# Shaping a nanobody against a Pseudomonas LysR regulator

A protein surface that mixes oily and charged side chains poses a double problem: a binder must cover the hydrocarbon without stranding a charge or crowding it with one of the same sign. The helical site considered here, on a LysR family transcriptional regulator from Pseudomonas aeruginosa, offered such a mixture to a 122-residue nanobody. All structures and outcomes were computed, and none was checked by experiment.

Target sequence: MKTLGFSDDFDLYISVALTGSFSETGRVFEMPASSVMRRINNLEEKLETRLINRSTKKLVLTETGALFLKHARKISENINQARNEIKEHTSSAVGINLANK

Starting nanobody: QVQLVESGGGSVQPGESLRLSCQASGRLFVLYEIAWYRQAPGKQRELVARIDIFGSTNYGDSAWGRFTISRDNTRNTVYLQMTSLNVEDTAVYYCNGKLFLGPPGREGESYWGRGTQVTVSS

Predicted complex (target, then binder):
Amino acid sequence: MKTLGFSDDFDLYISVALTGSFSETGRVFEMPASSVMRRINNLEEKLETRLINRSTKKLVLTETGALFLKHARKISENINQARNEIKEHTSSAVGINLANK
Amino acid sequence: QVQLVESGGGSVQPGESLRLSCQASGRLFVLYEIAWYRQAPGKQRELVARIDIFGSTNYGDSAWGRFTISRDNTRNTVYLQMTSLNVEDTAVYYCNGKLFLGPPGREGESYWGRGTQVTVSS
């Protein structure tokens, strides 16, 4: 299994939340669904709360799971912005001018 | 990986509207940032609109106030609603998908559609 970078557990959580599937997340991150589930279980243990309700046929976020997703999103966005700023600094080319409303 | 197919292009008169669709094949569409670019003859390809996996949008200067990007994850489709079209909007419009989440070394993987022609002429 290859490493998933600095925010592996957050990225795994975001993917499970958006796809609704341990199996689909495992396919993206090139790991077994059981490994994805185990990492999410470990995250829940560290946080001492359930993030995902597994008691139905459908994966549904708990109230704390929705809160955690909000923060995980911000962290992922900040990491991506930092990477983009480093790339722009090391490159003389400016490819796209993005206007943000 | 994902394959992207654009549709909805065509010929219209100035002031009319078009809606472009970018249909994705693949079950992982929800993990892709999707953008529309356009390229007019003799010009460089430019960003029109972008929508991330959380639904946040960014627009290029050419789209200001006239175009709206949206996504429907249940249909694996991103739309570009274009209104108040003028002759300067004539271009080939391309859909681009960039993998937002994935293993290290695969971030920034992107895929392009073949494009759809939009022609605005009186």
């Amino acid at each position: 299994m290859k490493t998933l970078g600095f925010s592996d557990d957050f990225d795994l959580y975001i993917s499970v939340a958006l796809t609704g599937s341990f199996s689909e997340t495992g396919r993206v991150f090139e790991m077994p669904a059981s490994s994805v589930m185990r990492r999410i279980n470990n995250l829940e243990e560290k946080l001492e709360t359930r993030l995902i309700n597994r008691s139905t046929k459908k994966l549904v976020l708990t109230e704390t799971g929705a809160l955690f997703l909000k923060h995980a999103r911000k962290i992922s966005e900040n990491i991506n912005q930092a990477r983009n700023e480093i790339k722009e600094h090391t490159s003389s080319a400016v490819g796209i001018n993005l206007a943000n409303k | 990986q994902v394959q992207l197919v654009e549709s909805g292009g065509g010929s219209v008169q100035p002031g009319e509207s078009l809606r472009l669709s970018c249909q994705a094949s693949g079950r992982l569409f929800v993990l892709y940032e999707i953008a529309w670019y356009r390229q007019a003859p003799g010009k460089q390809r430019e960003l029109v609109a972008r929508i991330d996996i959380f639904g946040s949008t960014n627009y290029g200067d050419s789209a200001w106030g006239r175009f709206t990007i949206s996504r429907d994850n249940t249909r694996n489709t991103v739309y570009l609603q274009m209104t108040s079209l003028n002759v300067e909007d004539t271009a080939v419009y391309y859909c681009n998908g960039k993998l937002f989440l994935g293993p290290p070394g695969r971030e920034g993987e992107s895929y392009w559609g073949r494009g759809t022609q939009v022609t605005v002429s009186s």

Numbering runs sequentially along each chain and follows no antibody scheme. Each variant was made from, and compared with, the best design so far, called the parent. Replacements are always in the nanobody.

Variant 1. Leucine 28 to asparagine in CDR1 was paired with phenylalanine 100 to tyrosine in CDR3. The starting design had no reliable placement, so their original contacts were unknown. The pair was predicted to strengthen binding and was kept. Asn28 rested against the target's Val28, while Tyr100 hydrogen-bonded to its Ser76 and Asn80. The added polar groups may have helped define a docking position, though neither was tried alone.

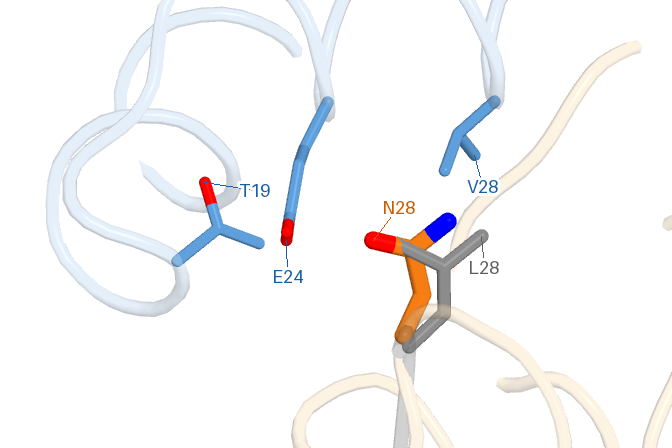
Leucine 28 to asparagine near the target's Thr19, Glu24 and Val28, with the old side chain gray, the new one orange and target residues blue. Dashes in these pictures mark polar contacts in a single prediction; the discussion ignores those that don't recur across predictions.

Variant 2. Aspartate 52 to asparagine changed a CDR2 residue lying near the target's Glu77. The modelled interaction got stronger, making this the parent. Asn52 hydrogen-bonded to Glu77, and the nanobody's Ser56 gained bonds to the target's Arg73 and Glu77. A similarly sized amide probably turned repulsion between two acids into attraction.

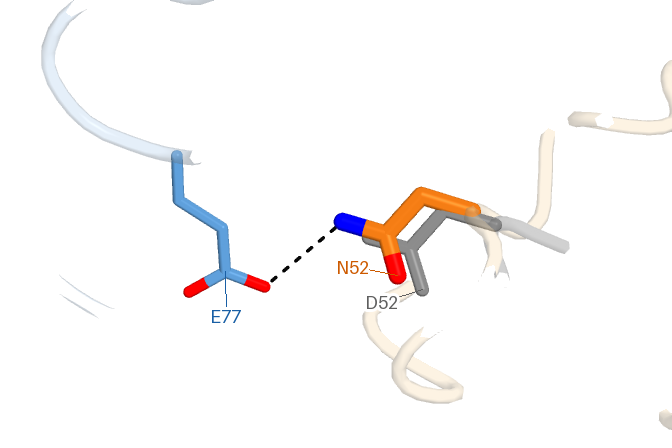
Aspartate 52 to asparagine beside the target's Glu77.

Variant 3. Proline 103 to threonine altered a CDR3 contact with the target's Phe29 and Glu30. Predicted binding was essentially unchanged, and the parent stayed. Threonine touched the same residues, suggesting that the proline ring was dispensable.

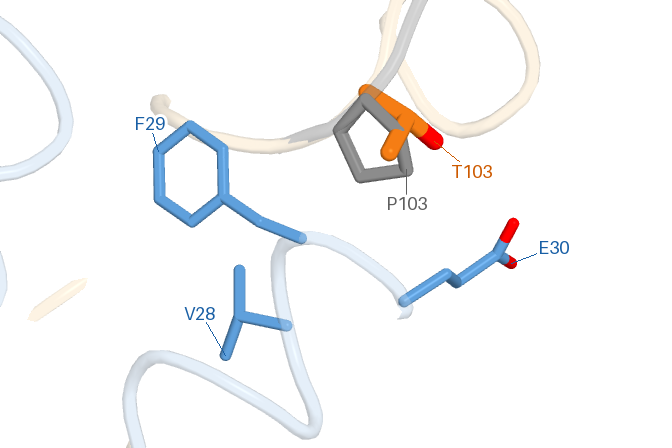
Proline 103 to threonine with the target's Val28, Phe29 and Glu30.

Variant 4. Lysine 98 to arginine came with leucine 101 to isoleucine, both in CDR3. The lysine had no lasting contact, and the leucine lay against the target's Asp11, Ile14 and Ser15. This variant outperformed in silico, and both replacements went forward. Ile101 kept those neighbors, while Arg98 hydrogen-bonded to the target's Asn80 as Tyr100 lost its own bond there. Longer reach, a better hydrophobic fit or both could explain the gain.

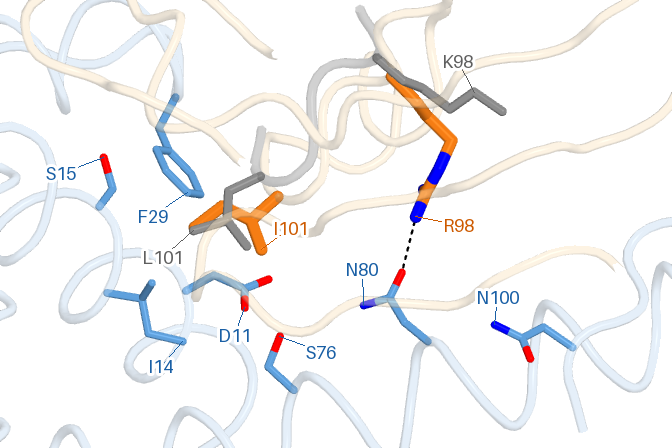
Lysine 98 to arginine and leucine 101 to isoleucine near the target's Asp11, Ile14, Ser15 and Asn80.

Variant 5. Isoleucine 101 to glycine and arginine 106 to glycine changed, respectively, that same contact and a hydrogen bond to the backbone of the target's Val28. The modelled interaction got much weaker. Gly101 only grazed the target, Gly106 made no stable contact, and the nanobody shifted. Lost packing and a floppier CDR3 may both have contributed.

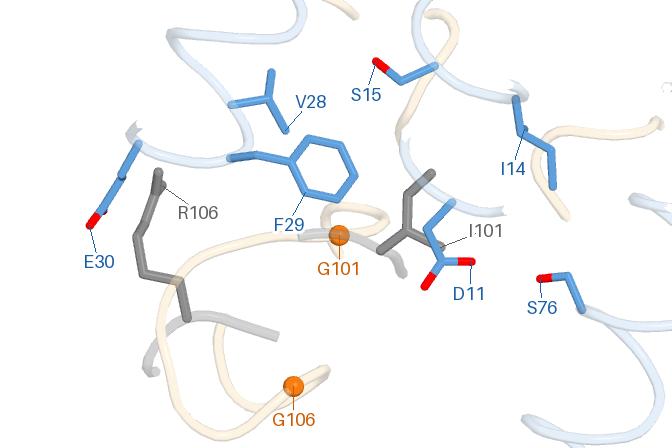
Isoleucine 101 and arginine 106 to glycine, with the target's Asp11, Ile14, Ser15 and Val28.

Variant 6. Leucine 31 to glutamine accompanied arginine 106 to histidine. The CDR1 leucine nestled among the target's Ser15, Leu18, Thr19 and Val28, whose backbone the arginine bonded. The combination underperformed in silico. Gln31 retained only Val28, His106 had no regular partner, and the nanobody moved. A polar amide may suit this partly oily patch poorly, but histidine's shorter reach could also be responsible.

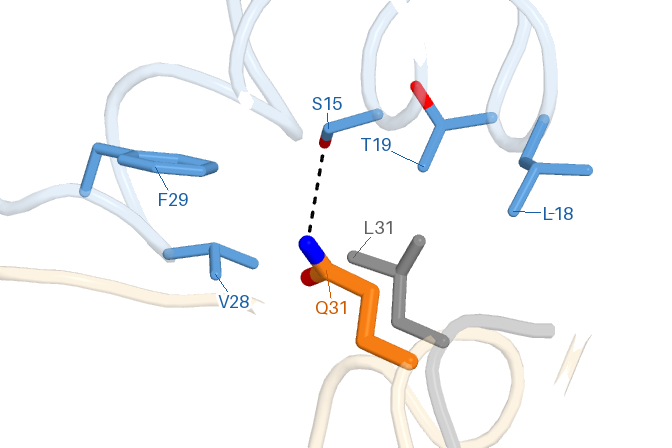
Leucine 31 to glutamine among the target's Ser15, Leu18, Thr19 and Val28.

Variant 7. Tyrosine 100 to threonine exchanged a ring resting on the target's Asn80. Binding was predicted to weaken. Threonine scarcely reached Asn80, the bond from the nanobody's Arg98 disappeared, and Ile101 left the target's Ile14. The ring apparently supported neighboring contacts too.

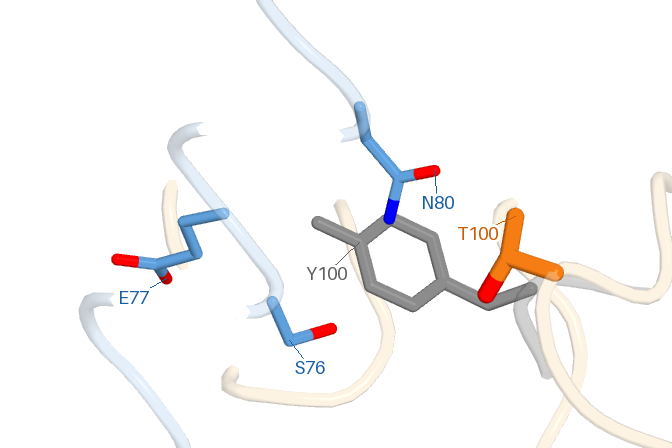
Tyrosine 100 to threonine near the target's Ser76, Glu77 and Asn80.

Variant 8. Isoleucine 101 to threonine revisited the contact with the target's Asp11, Ile14 and Ser15. It underperformed badly in silico. Threonine brushed the surface and no longer met Ile14. Both residues branch near the backbone, so the loss probably reflected threonine's smaller size and polar hydroxyl.

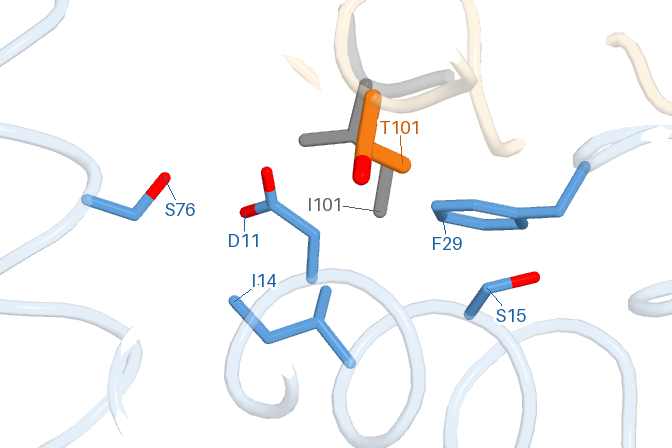
Isoleucine 101 to threonine beside the target's Asp11, Ile14 and Ser15.

Variant 9. Serine 56 to proline changed the CDR2 residue bonded to the target's Arg73 and Glu77. A large weakening of binding was predicted. Proline made just a glancing contact with Arg73. It has neither a hydroxyl nor a backbone NH to donate hydrogen bonds, and its ring may also have distorted the loop.

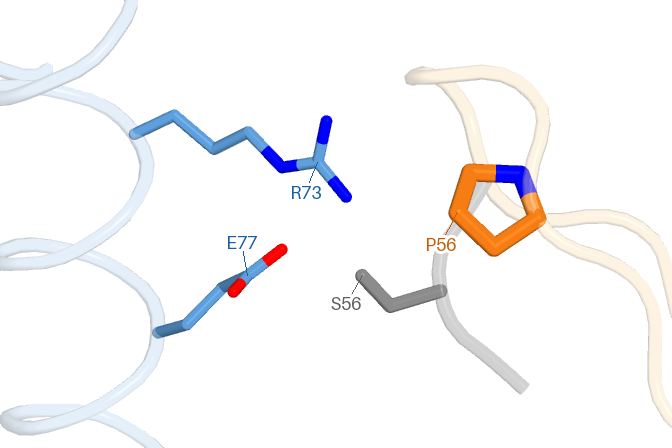
Serine 56 to proline with the target's Arg73 and Glu77.

Variant 10. Phenylalanine 54 to isoleucine altered a CDR2 side chain seated against the target's Ile14, Arg73, Ser76 and Glu77. The modelled interaction became far weaker, leaving no dependable placement. Since isoleucine is also hydrophobic, the ring's size and flatness probably mattered.

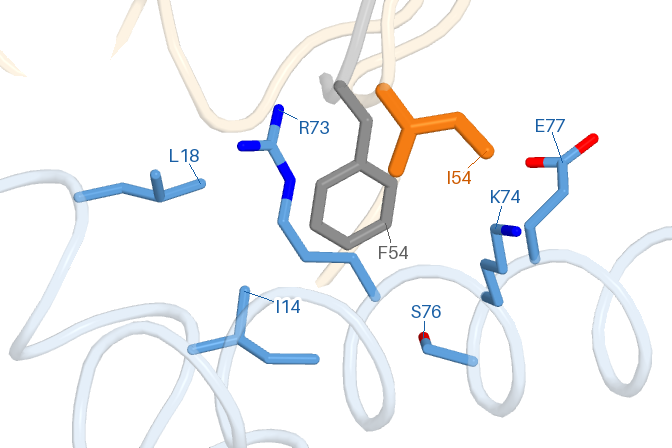
Phenylalanine 54 to isoleucine near the target's Ile14, Arg73, Ser76 and Glu77.

Variant 11. Phenylalanine 54 to lysine, at that same seat, was combined with arginine 98 to leucine, at the hydrogen bond to the target's Asn80. The pair underperformed severely in silico, and the complex could not be modelled reliably. Losing the ring might have sufficed, though a positive charge near the target's Arg73 and the missing arginine could have added to the damage.

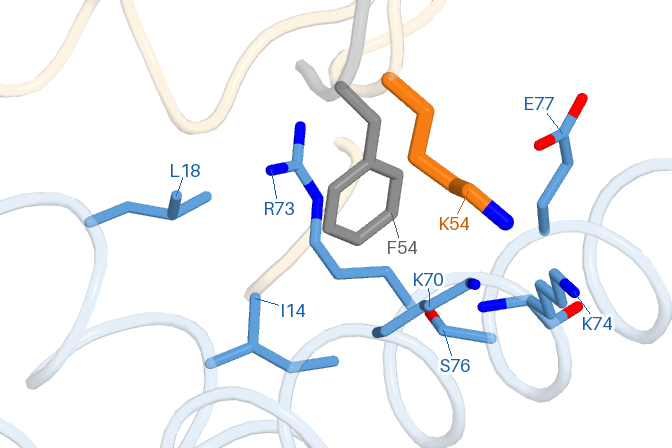
Phenylalanine 54 to lysine with the target's Ile14, Arg73, Lys74 and Glu77.

Variant 12. Phenylalanine 54 to leucine and tyrosine 100 to phenylalanine changed the rings lying on the target's Ile14 patch and Asn80, respectively. Binding was predicted to weaken sharply. The nanobody shifted, bringing Leu54 to the target's Leu69 and Arg73, and Phe100 to its Arg73, Ser76 and Glu77. The hydrogen bonds from the nanobody's Asn52 and Ser56 vanished. Phe100 seemed to take over part of the vacated seat, although the two effects could not be separated.

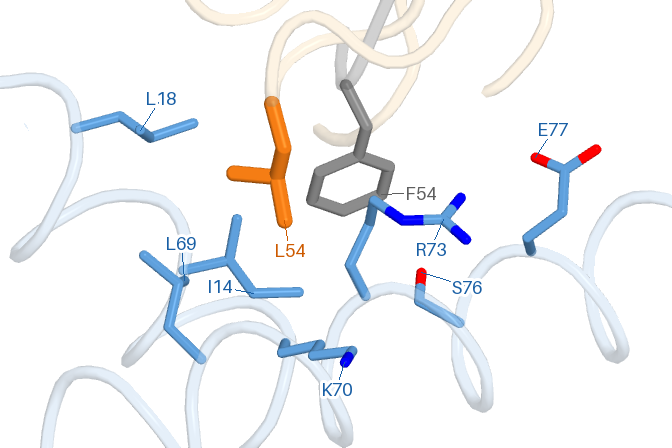
Phenylalanine 54 to leucine near the target's Ile14, Leu69 and Arg73.

Variant 13. Tyrosine 59 to tryptophan, at a CDR2 position without lasting contact, joined isoleucine 101 to leucine, beside the target's Asp11, Ile14 and Ser15. The modelled interaction got weaker. Trp59 found no partner either, and Leu101 lost Ser15. Together with variant 4, this hinted at a preference for isoleucine, but neither comparison isolated it.

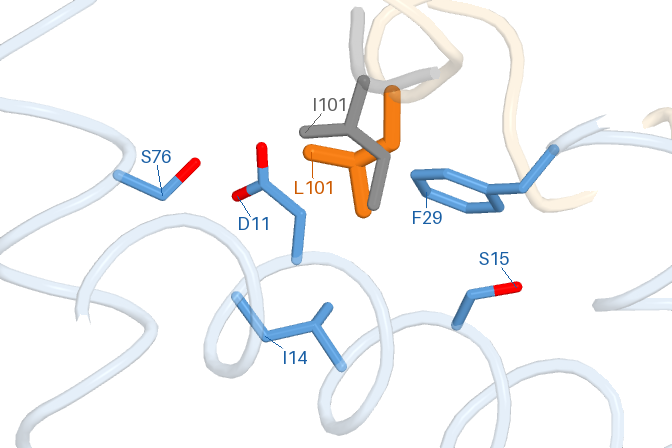
Isoleucine 101 to leucine with the target's Asp11, Ile14 and Ser15.

Variant 14. Glutamate 107 to tyrosine changed a CDR3 acid that formed a salt bridge with the target's Arg83 and lay near its Asp11. This variant underperformed by a wide margin in silico. Tyrosine made no consistent contact, the nanobody moved, and its Leu31 and Ile53 left the target's Leu18. The salt bridge may have steadied this parent's placement.

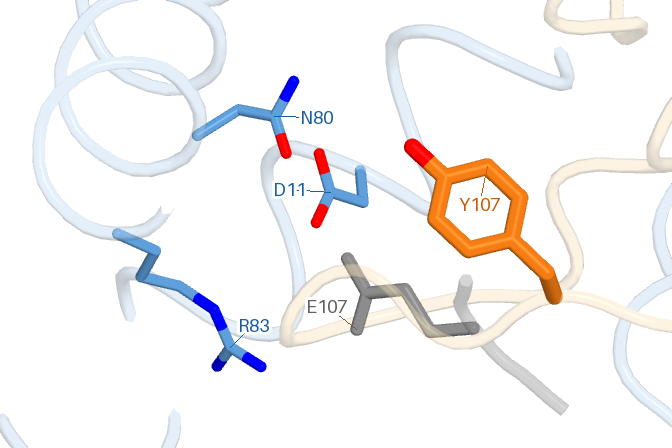
Glutamate 107 to tyrosine near the target's Asp11, Asn80 and Arg83.

Variant 15. Glycine 102 to arginine changed a CDR3 residue that skimmed the target's Val28 and Phe29. The replacement was predicted to strengthen binding and was adopted. In a shifted complex, Arg102 formed a backbone hydrogen bond with the target's Asp11 and leaned on its Ile79. These contacts apparently outweighed the arginine's closeness to the target's positive Arg83 and the loss of the salt bridge from the nanobody's Glu107.

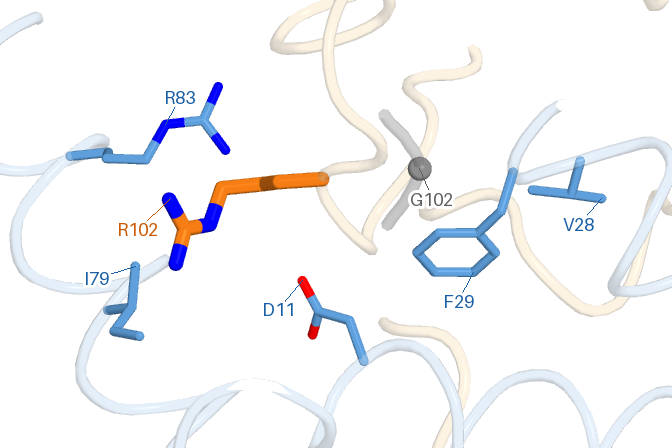
Glycine 102 to arginine with the target's Asp11, Ile79 and Arg83.

Variant 16. Arginine 27 to tyrosine was paired with tyrosine 100 to valine. The CDR1 arginine formed a salt bridge with the target's Glu24, close to the target's own Arg27, while Tyr100 had packing and a backbone hydrogen bond with its Asn80. The modelled interaction weakened greatly. Tyr27 lay against the target's Arg27, and Val100 lost steady contact. The broken salt bridge, the smaller residue at 100 or both were likely to blame.

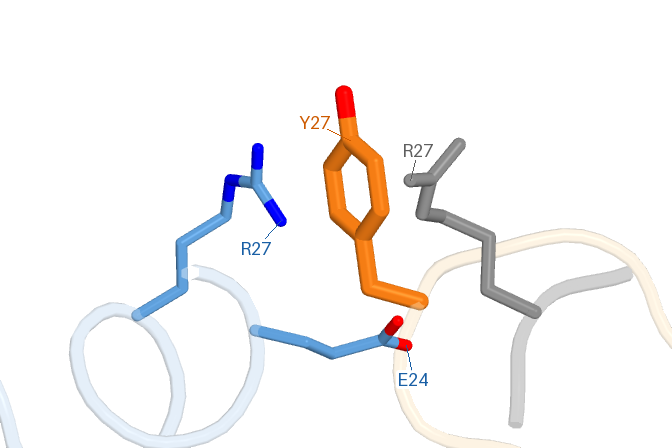
Arginine 27 to tyrosine beside the target's Glu24 and Arg27.

Variant 17. Proline 103 to valine changed a residue now resting on the target's Val28 and Phe29. It outperformed in silico and was kept. Valine held both contacts, the nanobody's Tyr100 gained packing on the target's Ser76, and Arg102 was no longer close to the target's Arg83. A branched hydrocarbon plausibly suited this oily spot while letting the loop adjust. Threonine had made little difference here, though in an earlier parent.

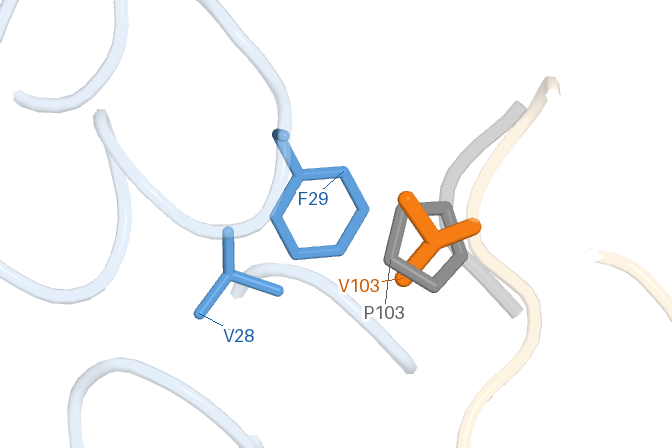
Proline 103 to valine against the target's Val28 and Phe29.

That last variant was the best overall, with a confidently modelled interface and far stronger predicted binding than the start. It carried Asn28, Asn52, Arg98, Tyr100, Ile101, Arg102 and Val103.

Final nanobody: QVQLVESGGGSVQPGESLRLSCQASGRNFVLYEIAWYRQAPGKQRELVARINIFGSTNYGDSAWGRFTISRDNTRNTVYLQMTSLNVEDTAVYYCNGRLYIRVPGREGESYWGRGTQVTVSS

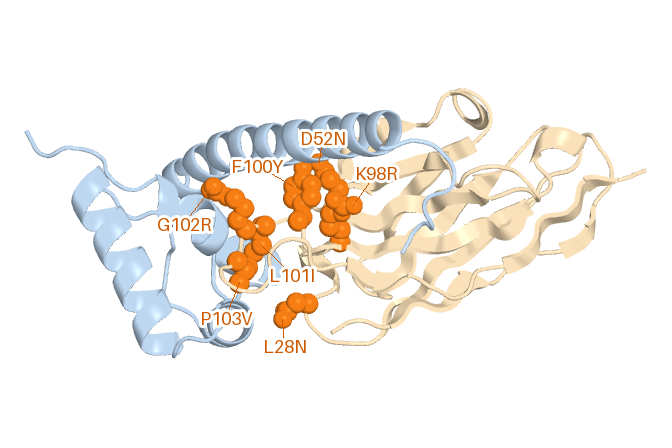
The final complex, with the target pale blue, the nanobody pale orange and side chains that differ from the start as orange spheres.

For this target, the predictions favor a hydrophobic core bordered by matched polar groups. The nanobody's Phe54 and Ile101 covered the target's Ile14, its Val103 covered Val28 and Phe29, and its Leu31 covered Leu18. A large ring at nanobody position 100, here tyrosine, suited the target's Asn80. Neutral hydrogen-bond donors at 52 and 56 suited its Glu77, and arginine at 102 finished in a salt bridge with its Asp11.

Support was less direct for the nanobody's Arg27, Asn28, Leu31, Arg98 and Arg106, which changed only in pairs. Arg98 ended near the target's positive Arg83 and Lys87, without its earlier hydrogen bond. The predictions argue against an acid at 52, loss of the ring at 54, proline at 56, small residues at 100 or 101, and tyrosine at 107 while the glutamate there still pairs with the target's Arg83.